The binder covers a patch of Homalodisca lysozyme where exposed hydrophobic side chains lie among acidic and aromatic ones. It is a nanobody of 120 residues, numbered sequentially along the chain rather than by an antibody scheme.

Target sequence: MVPDGIDVTCLNETVDWSKVKAAGIKFAIARATQGANFVDNKFVENFNGMKSNGIKAGAYHYLEADQSVDRQVARIQVTLKKVDFDATNDVLAIVLEERFGPPIPPDVIADNLQGVLTALEKAYKKLYIYCNPNYWEEKVSWKKYDFSQYNLWITSLTNFAASPTIPTTWKDKGHVWWQYSMSGTVDGVVGFVHVNKSK

Starting nanobody: QVQLQESGGGLVQPGGSLRLSCAASGSTFTIIIMGWYRQDPGKGRELVALIASPSRTLYAGSVKGRFTISRDNAKNTVYLEMSSLKPEDTAVYYCNAYGTGPDTDSYQFWGQGTQVTVSS

Predicted starting complex, target first:
């Protein structure tokens, strides 16, 4: 079965977006930034490739919850200005997952995430949160804020072929995108690629 | 400066297993990705596996299902668990880290390599 969408970074090297479209991919999302300082050097190429081939486009920011909210927001905005990002229709996702380094306290994670989202929601209409359900439930103080107001891009990779596990925050709303494998094969992408289904 | 120290290489029979380790130390750089490359004599370095977070890993097709990359945050160490080893896995394995400093420039850091030899 062909996936509905893919998510990519510079780790996927050069993507042939015309082949990706021909393979039946309907949406894609590319990493733009990580933390306050990192810009993905393939973001412009990837985002423009999606747009020019009629693939529904998105950008994501990998959150570094121990870094300044304002500096992360500024990095996102400067980077999105390098492409023709449609603030109404293109997806902007904040990726939250465990990373290298010391653990970050759950309150700090929630505060940073909310701060970034509050700043971005003034301009961007399709804001998504990406998370793993167990990490979200156990390592984020999600009760401090109403994160259900943002759309869910869930990653649930274990042997659940039928449906993902949904965190408490979104129990009534559900997910909009499901990353179900990190080992997909899609024509136009060298090696394995992260693959997604839309709800 | 990020310093990378590999260990765990050696001689193993086909079908055997090894665990490579790469300990990262030093520097105020934000490490975005760590991973493993390998190199046969006279050839370029070939990607083996990358890890950016527990849920963001990438494997070369030739090692999928046989190799697993993981990390230990407490030890600031990345591991490559290699199983079902084949003679064609023989190579020098290099740890790599990809990160950024305060100036938004991206940098790569390499270890000195550890030899893996798979032969009967």
């Amino acid at each position: 079965m062909v996936p509905d969408g893919i998510d990519v970074t510079c780790l996927n090297e050069t993507v042939d977006w015309s082949k990706v479209k021909a393979a039946g991919i309907k949406f894609a999302i590319a990493r733009a930034t990580q933390g306050a300082n990192f810009v993905d050097n393939k973001f412009v190429e990837n985002f423009n490739g999606m747009k020019s081939n009629g693939i529904k486009a998105g950008a994501y920011h990998y959150l570094e919850a121990d870094q300044s909210v304002d500096r992360q927001v500024a990095r996102i905005q400067v980077t999105l200005k390098k492409v023709d990002f449609d603030a109404t229709n293109d997806v902007l996702a904040i990726v939250l997952e465990e990373r290298f380094g010391p653990p970050i306290p759950p309150d700090v994670i929630a505060d940073n995430l909310q701060g970034v989202l509050t700043a971005l929601e003034k301009a961007y209409k399709k804001l998504y949160i990406y998370c793993n359900p167990n990490y979200w439930e156990e390592k984020v103080s999600w009760k401090k804020y109403d994160f259900s107001q943002y759309n869910l891009w869930i990653t649930s990779l274990t042997n659940f072929a039928a449906s993902p596990t949904i965190p408490t925050t979104w129990k009534d709303k559900g997910h909009v995108w499901w990353q179900y494998s990190m080992s997909g094969t899609v024509d136009g992408v060298v090696g394995f690629v992260h693959v997604n289904k839309s709800k | 400066q990020v310093q990378l120290q590999e260990s765990g290489g050696g001689l193993v029979q086909p079908g055997g297993s090894l665990r490579l380790s790469c300990a990262a130390s030093g520097s105020t750089f934000t490490i975005i990705i760590m991973g493993w490359y390998r190199q046969d004599p006279g050839k370029g370095r070939e990607l083996v596996a990358l890890i950016a977070s527990p849920s963001r890993t990438l494997y070369a097709g030739s090692v999928k299902g046989r190799f697993t990359i993981s990390r230990d945050n407490a030890k600031n160490t990345v591991y490559l668990e290699m199983s079902s080893l084949k003679p064609e896995d023989t190579a020098v394995y290099y740890c790599n880290a990809y990160g950024t400093g305060p100036d938004t420039d991206s940098y790569q850091f390499w270890g000195q390599g550890t030899q893996v030899t798979v032969s009967s």

At the start, the binder's CDR2 meets target L11 and a polar region around target D7, Y60, E97 and H194. CDR1 and CDR3 share target F38, while CDR1 and the framework gather around target F100. All structures and changes in binding described here come from computation, not from measurement.

## Candidate 1: R56L

Problem: Binder R56, in CDR2, forms a salt bridge with target D7 and hydrogen bonds with target Y60 and H194. What does R56L do to the starting design?

Solution: The candidate underperforms in silico, and the start remains the running best. Its position on the target cannot be modelled reliably, so its contacts are unknown. Leucine's side chain cannot hydrogen bond, which probably suits these polar neighbours poorly.

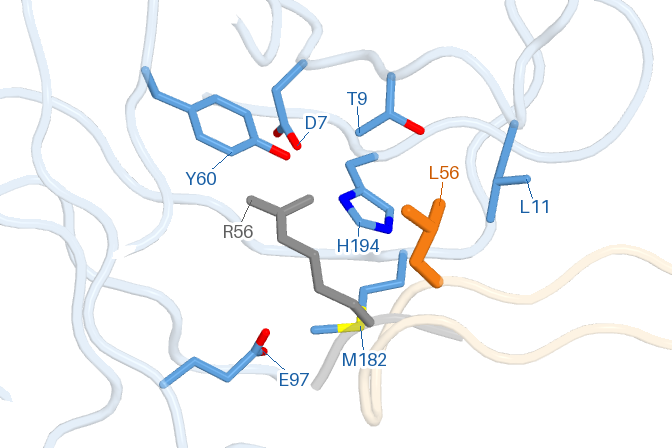
R56L near target D7, Y60 and H194, with the old side chain in gray, the new one in orange and target residues in blue. Dashes in these pictures mark polar contacts in a single prediction; the text follows the consensus of the predictions, so the two can differ.

## Candidate 2: P102Y

Problem: Binder P102, in CDR3, only grazes target N37. How does the larger, aromatic P102Y compare?

Solution: It ties with the running best in silico and is not kept. The tyrosine brushes target N37 and R71, and binder N73 gains contact with target E98. The ring seems to find nowhere to settle.

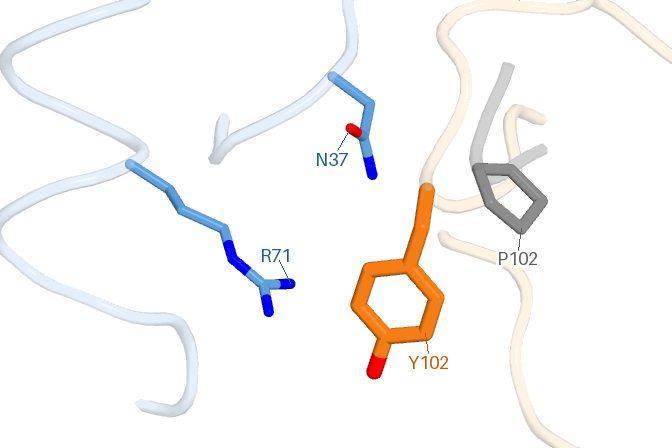
P102Y with target N37 and R71.

## Candidate 3: R56Q

Problem: R56Q puts a shorter, neutral amide in place of the binder arginine that pairs with target D7 and bonds to target Y60 and H194. What follows?

Solution: This candidate outperforms the start by a wide margin in silico and becomes the running best. Q56 hydrogen bonds to target N12 and H194 and rests against L11 and H194. Binder T30, S53 and P54 gain contacts with target E64, Y62 and Y130 respectively, although binder N73 loses its bond to the target R99 backbone.

The salt bridge is evidently dispensable. Taken with R56L, this suggests that the site prefers a compact polar side chain, which may let CDR2 sit more snugly.

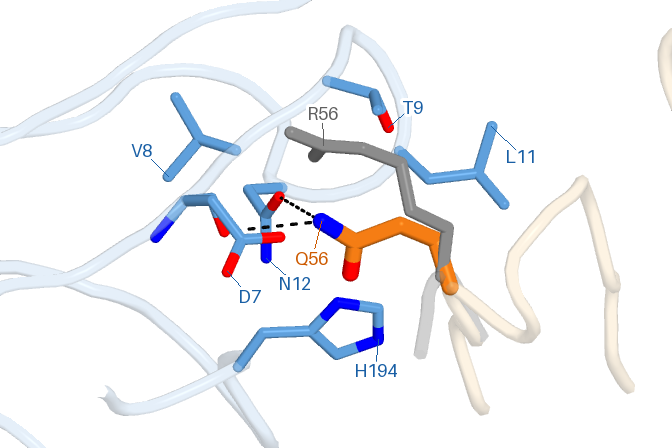
R56Q near target D7, L11, N12 and H194, with the old binder laid onto the new pose.

## Candidate 4: P102A

Problem: In the running best, binder P102 lightly touches target N37 and R71. What happens when P102A removes its ring?

Solution: In silico the two are level, so proline stays. The backbone of A102 hydrogen bonds to target R71, and binder N73 gains contact with target E98. With tyrosine and alanine both neutral, this side chain appears to matter little.

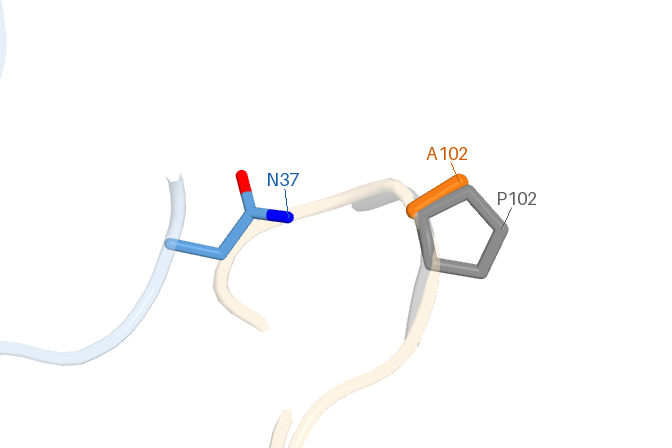
P102A with target N37.

## Candidate 5: T57I

Problem: Binder T57, in CDR2, skims target L11 and F192. How does T57I, which trades its hydroxyl for more hydrocarbon, fare?

Solution: It underperforms badly in silico and is dropped. The pose shifts, leaving I57 in faint contact with target H194. Binder I51 and P54 now meet target F100, and the binder S55 backbone bonds to target E97. However, binder M34 loses target F100, and binder T30 loses target E64 and Q67. Threonine may help position the loop even though it makes little contact itself.

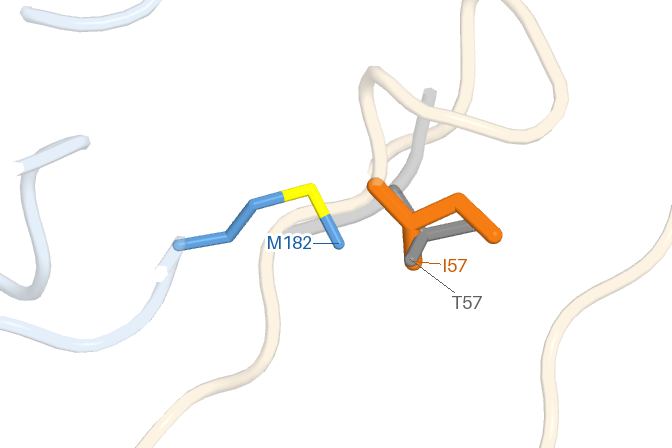
T57I with target M182, the old binder laid onto the new pose.

## Candidate 6: L58F

Problem: Binder L58, in CDR2, lies against target L11 and E13. What is the effect of an aromatic ring here, L58F?

Solution: The substitution underperforms in silico, and leucine is retained. F58 keeps the contact with target E13 but loses L11. A flat, rigid ring probably fits the target's leucine less well than a branched aliphatic chain does.

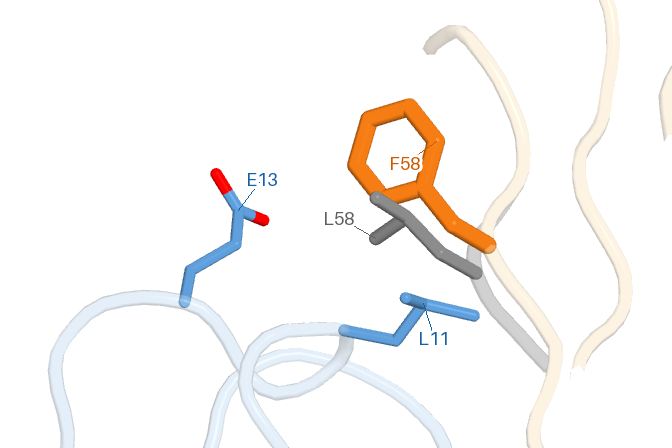
L58F with target L11 and E13.

## Candidate 7: Y59F

Problem: Binder Y59, in CDR2, has no consistent contact with the target at this stage. Does Y59F, which removes only its hydroxyl, make a difference?

Solution: It does, underperforming the running best in silico, and it is discarded. F59 has no consistent target contact either, so the contacts do not explain the loss.

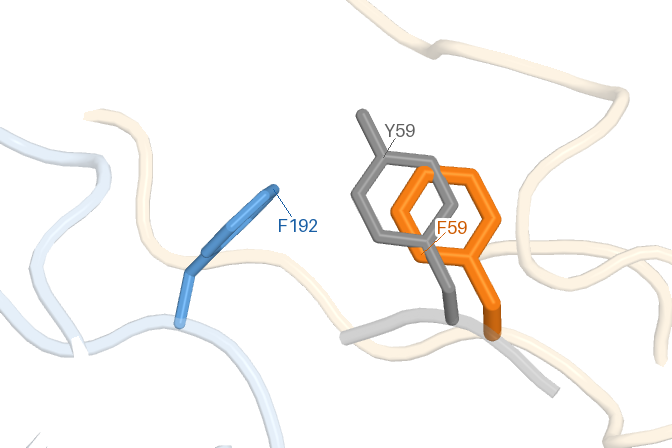
Y59F with target F192.

## Candidate 8: L50F

Problem: Binder L50, in CDR2, rests against target L11. What comes of enlarging it with L50F?

Solution: In silico the candidate underperforms by a large margin, so L50 stays. F50 makes only glancing contact with target L11. As at binder position 58, shape seems to count for more than added hydrophobic bulk.

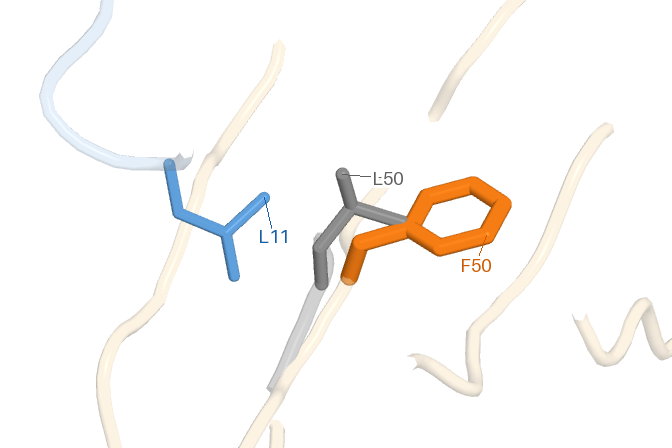
L50F with target L11.

## Candidate 9: Y98W

Problem: Binder Y98, in CDR3, leans on target F38. How does the broader ring of Y98W perform?

Solution: It matches the running best in silico and is not adopted. W98 still meets target F38, while binder Q56 loses its bond to target N12 and binder T100 loses contact with target N37. Either large aromatic appears able to cover F38.

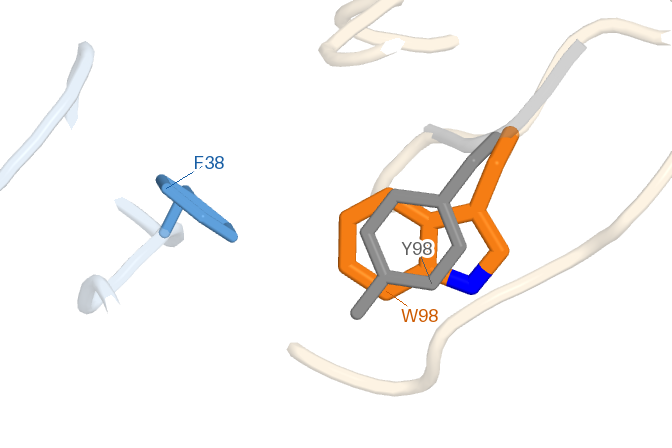
Y98W with target F38.

## Candidate 10: P54H

Problem: Binder P54, in CDR2, sits against target Y130. What does P54H, which brings a polar aromatic ring and frees the backbone NH, change?

Solution: It outperforms the running best in silico and takes its place, so later candidates carry both R56Q and P54H. H54 nestles among target Y60, Y62, V95, Y130, W153 and H194. It hydrogen bonds to target Y60 and Y130, and through its backbone to E97 and H194. Binder S53 trades its bond to target E97 for one to Q34, and binder T30 and N73 gain contacts with target Q34 and E98 respectively.

Histidine likely helps by filling an aromatic pocket that proline hardly enters, while offering partners to the tyrosine hydroxyls lining it.

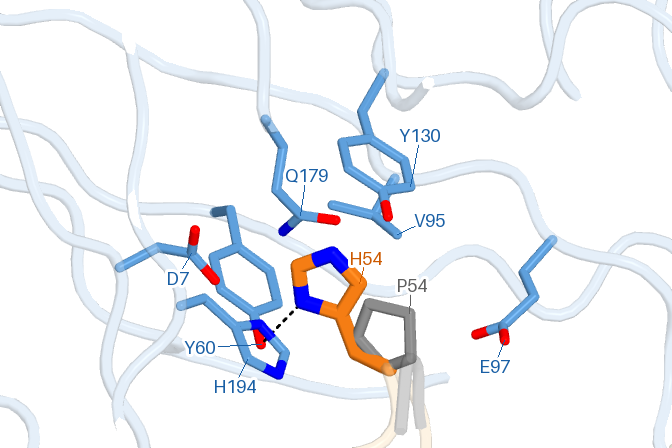
P54H near target Y60, V95, E97, Y130 and H194.

## Candidate 11: Y98H

Problem: Binder Y98 still lies against target F38. How does histidine serve here, in Y98H?

Solution: The candidate underperforms in silico and is set aside. H98 makes no lasting contact with the target. Since tryptophan is tolerated, histidine is probably too small or too polar to cover F38.

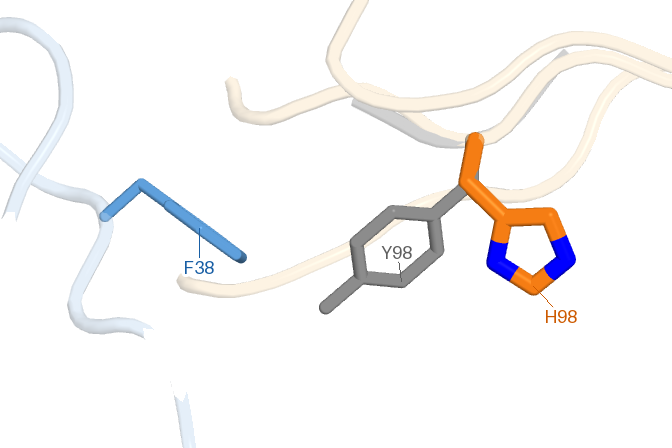
Y98H with target F38.

## Candidate 12: Y107E

Problem: Binder Y107, in CDR3, has no regular partner on the target. What does the negative charge of Y107E do?

Solution: Performance in silico is essentially unchanged, and tyrosine is kept. E107 also stays clear of the target. Binder H54 loses its hydrogen bonds to target Y60 and Y130 and its backbone bond to E97, but gains a different bond to E97. Those particular bonds may matter less than filling the pocket.

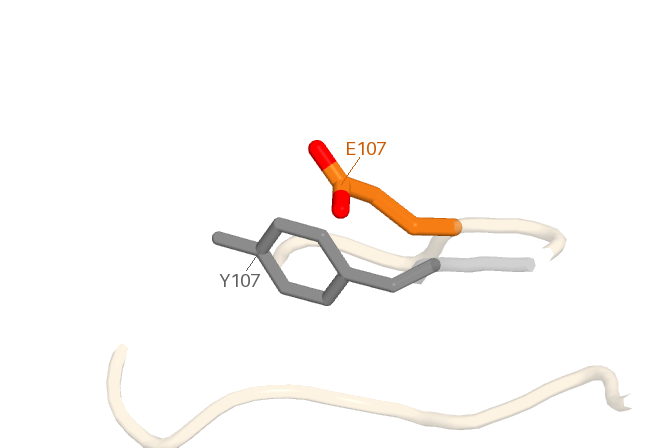
Y107E, with no target residue close enough to be drawn.

## Candidate 13: G101K

Problem: Binder G101, in CDR3, hydrogen bonds through its backbone to target N37. What happens when G101K adds a long, positive side chain?

Solution: This one underperforms in silico, so glycine remains. The backbone bond to target N37 survives, and binder H54 changes its bonds just as it does with the neutral Y107E. The contacts therefore give no clear cause, though the loop may need glycine's flexibility.

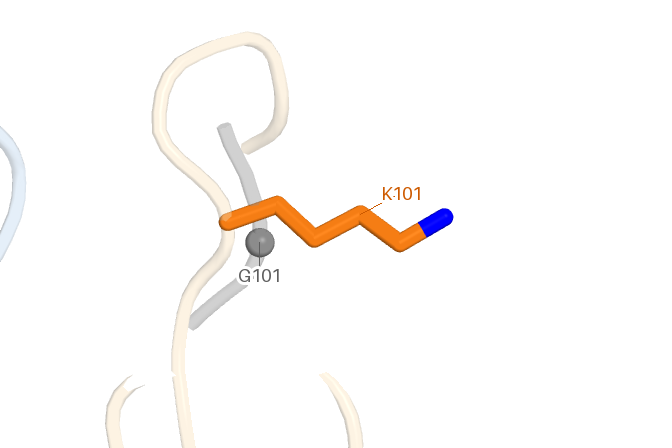
G101K, with no target residue close enough to be drawn.

## Candidate 14: T104A

Problem: Binder T104, in CDR3, brushes target N37 and R75. Where does trimming it with T104A lead?

Solution: The result is a draw in silico, and the running best stands. A104 settles against target N37, while binder I31 loses target F100 and binder H54 loses its bonds to target Y60 and Y130. The threonine hydroxyl seems to contribute little.

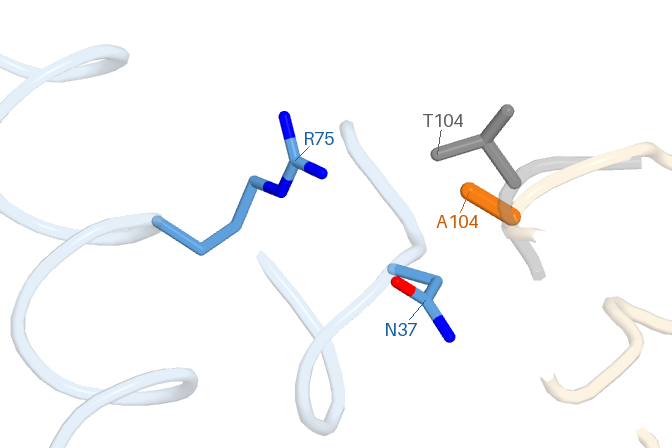
T104A with target N37 and R75.

## Candidate 15: I51V

Problem: Binder I51, in CDR2, is only just in reach of target L11. Does shortening it with I51V matter?

Solution: It neither outperforms nor underperforms in silico, and isoleucine stays. V51 touches target L11 just as lightly, and binder T30 loses contact with target Q34. The extra carbon is apparently unimportant to the interface.

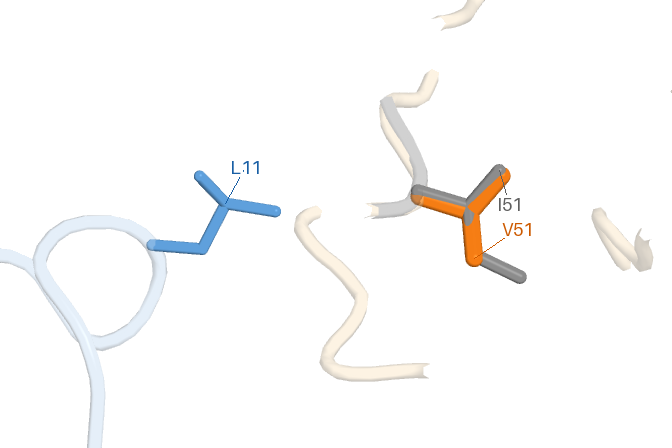
I51V with target L11.

## Candidate 16: T57I

Problem: Binder T57 still skims target L11 and F192. How does T57I behave now that the binder has H54?

Solution: It underperforms in silico, less severely than before, and is not kept. I57 grazes target L11, binder H54 loses contact with target W153, and binder T30 loses target Q34. A loss in both backgrounds supports the idea that threonine helps seat CDR2.

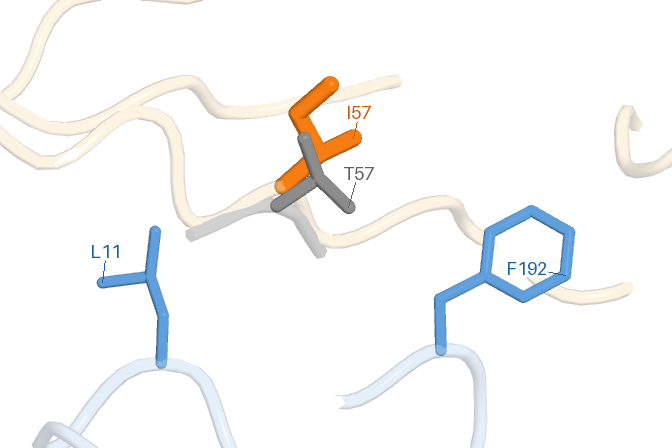
T57I with target L11 and F192.

## What this target wants

The best design overall carries R56Q and P54H. It far outperforms the start in silico, and its interface is predicted with confidence.

Final nanobody: QVQLQESGGGLVQPGGSLRLSCAASGSTFTIIIMGWYRQDPGKGRELVALIASHSQTLYAGSVKGRFTISRDNAKNTVYLEMSSLKPEDTAVYYCNAYGTGPDTDSYQFWGQGTQVTVSS

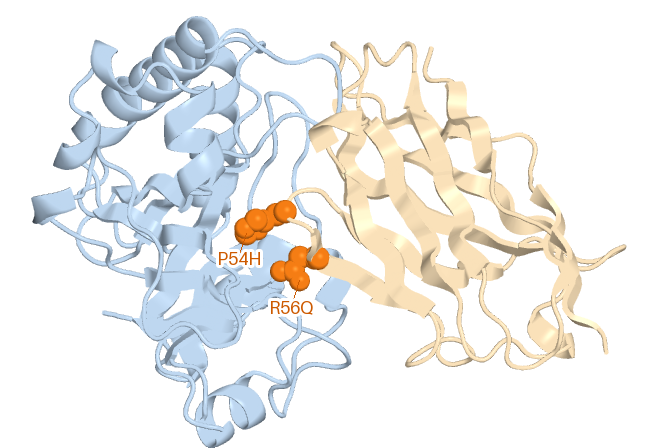
The final complex, with the target in pale blue, the binder in pale orange and the side chains that differ from the start as orange spheres.

The predictions favor a binder anchored through CDR2. At binder position 54 they favor histidine, a polar ring that fills the pocket lined by target Y60, Y62, Y130 and W153. At binder position 56 they favor neutral, polar glutamine over arginine or leucine. In the final model it hydrogen bonds to target D7 and H194 and lies against T9.

Around this anchor, the models prefer leucine at binder positions 50 and 58 near target L11, and a large aromatic at binder position 98 against target F38. Binder A24, I31, M34 and V78 help enclose target F100, though none of these positions is varied here. Binder positions 51, 102, 104 and 107 tolerate the substitutions tried without gaining from them.

The predictions argue against phenylalanine at binder positions 50 and 58 and histidine at 98. They also favor keeping binder T57, Y59 and G101, where substitutions lower predicted binding even though the original residues offer little side-chain contact when tested.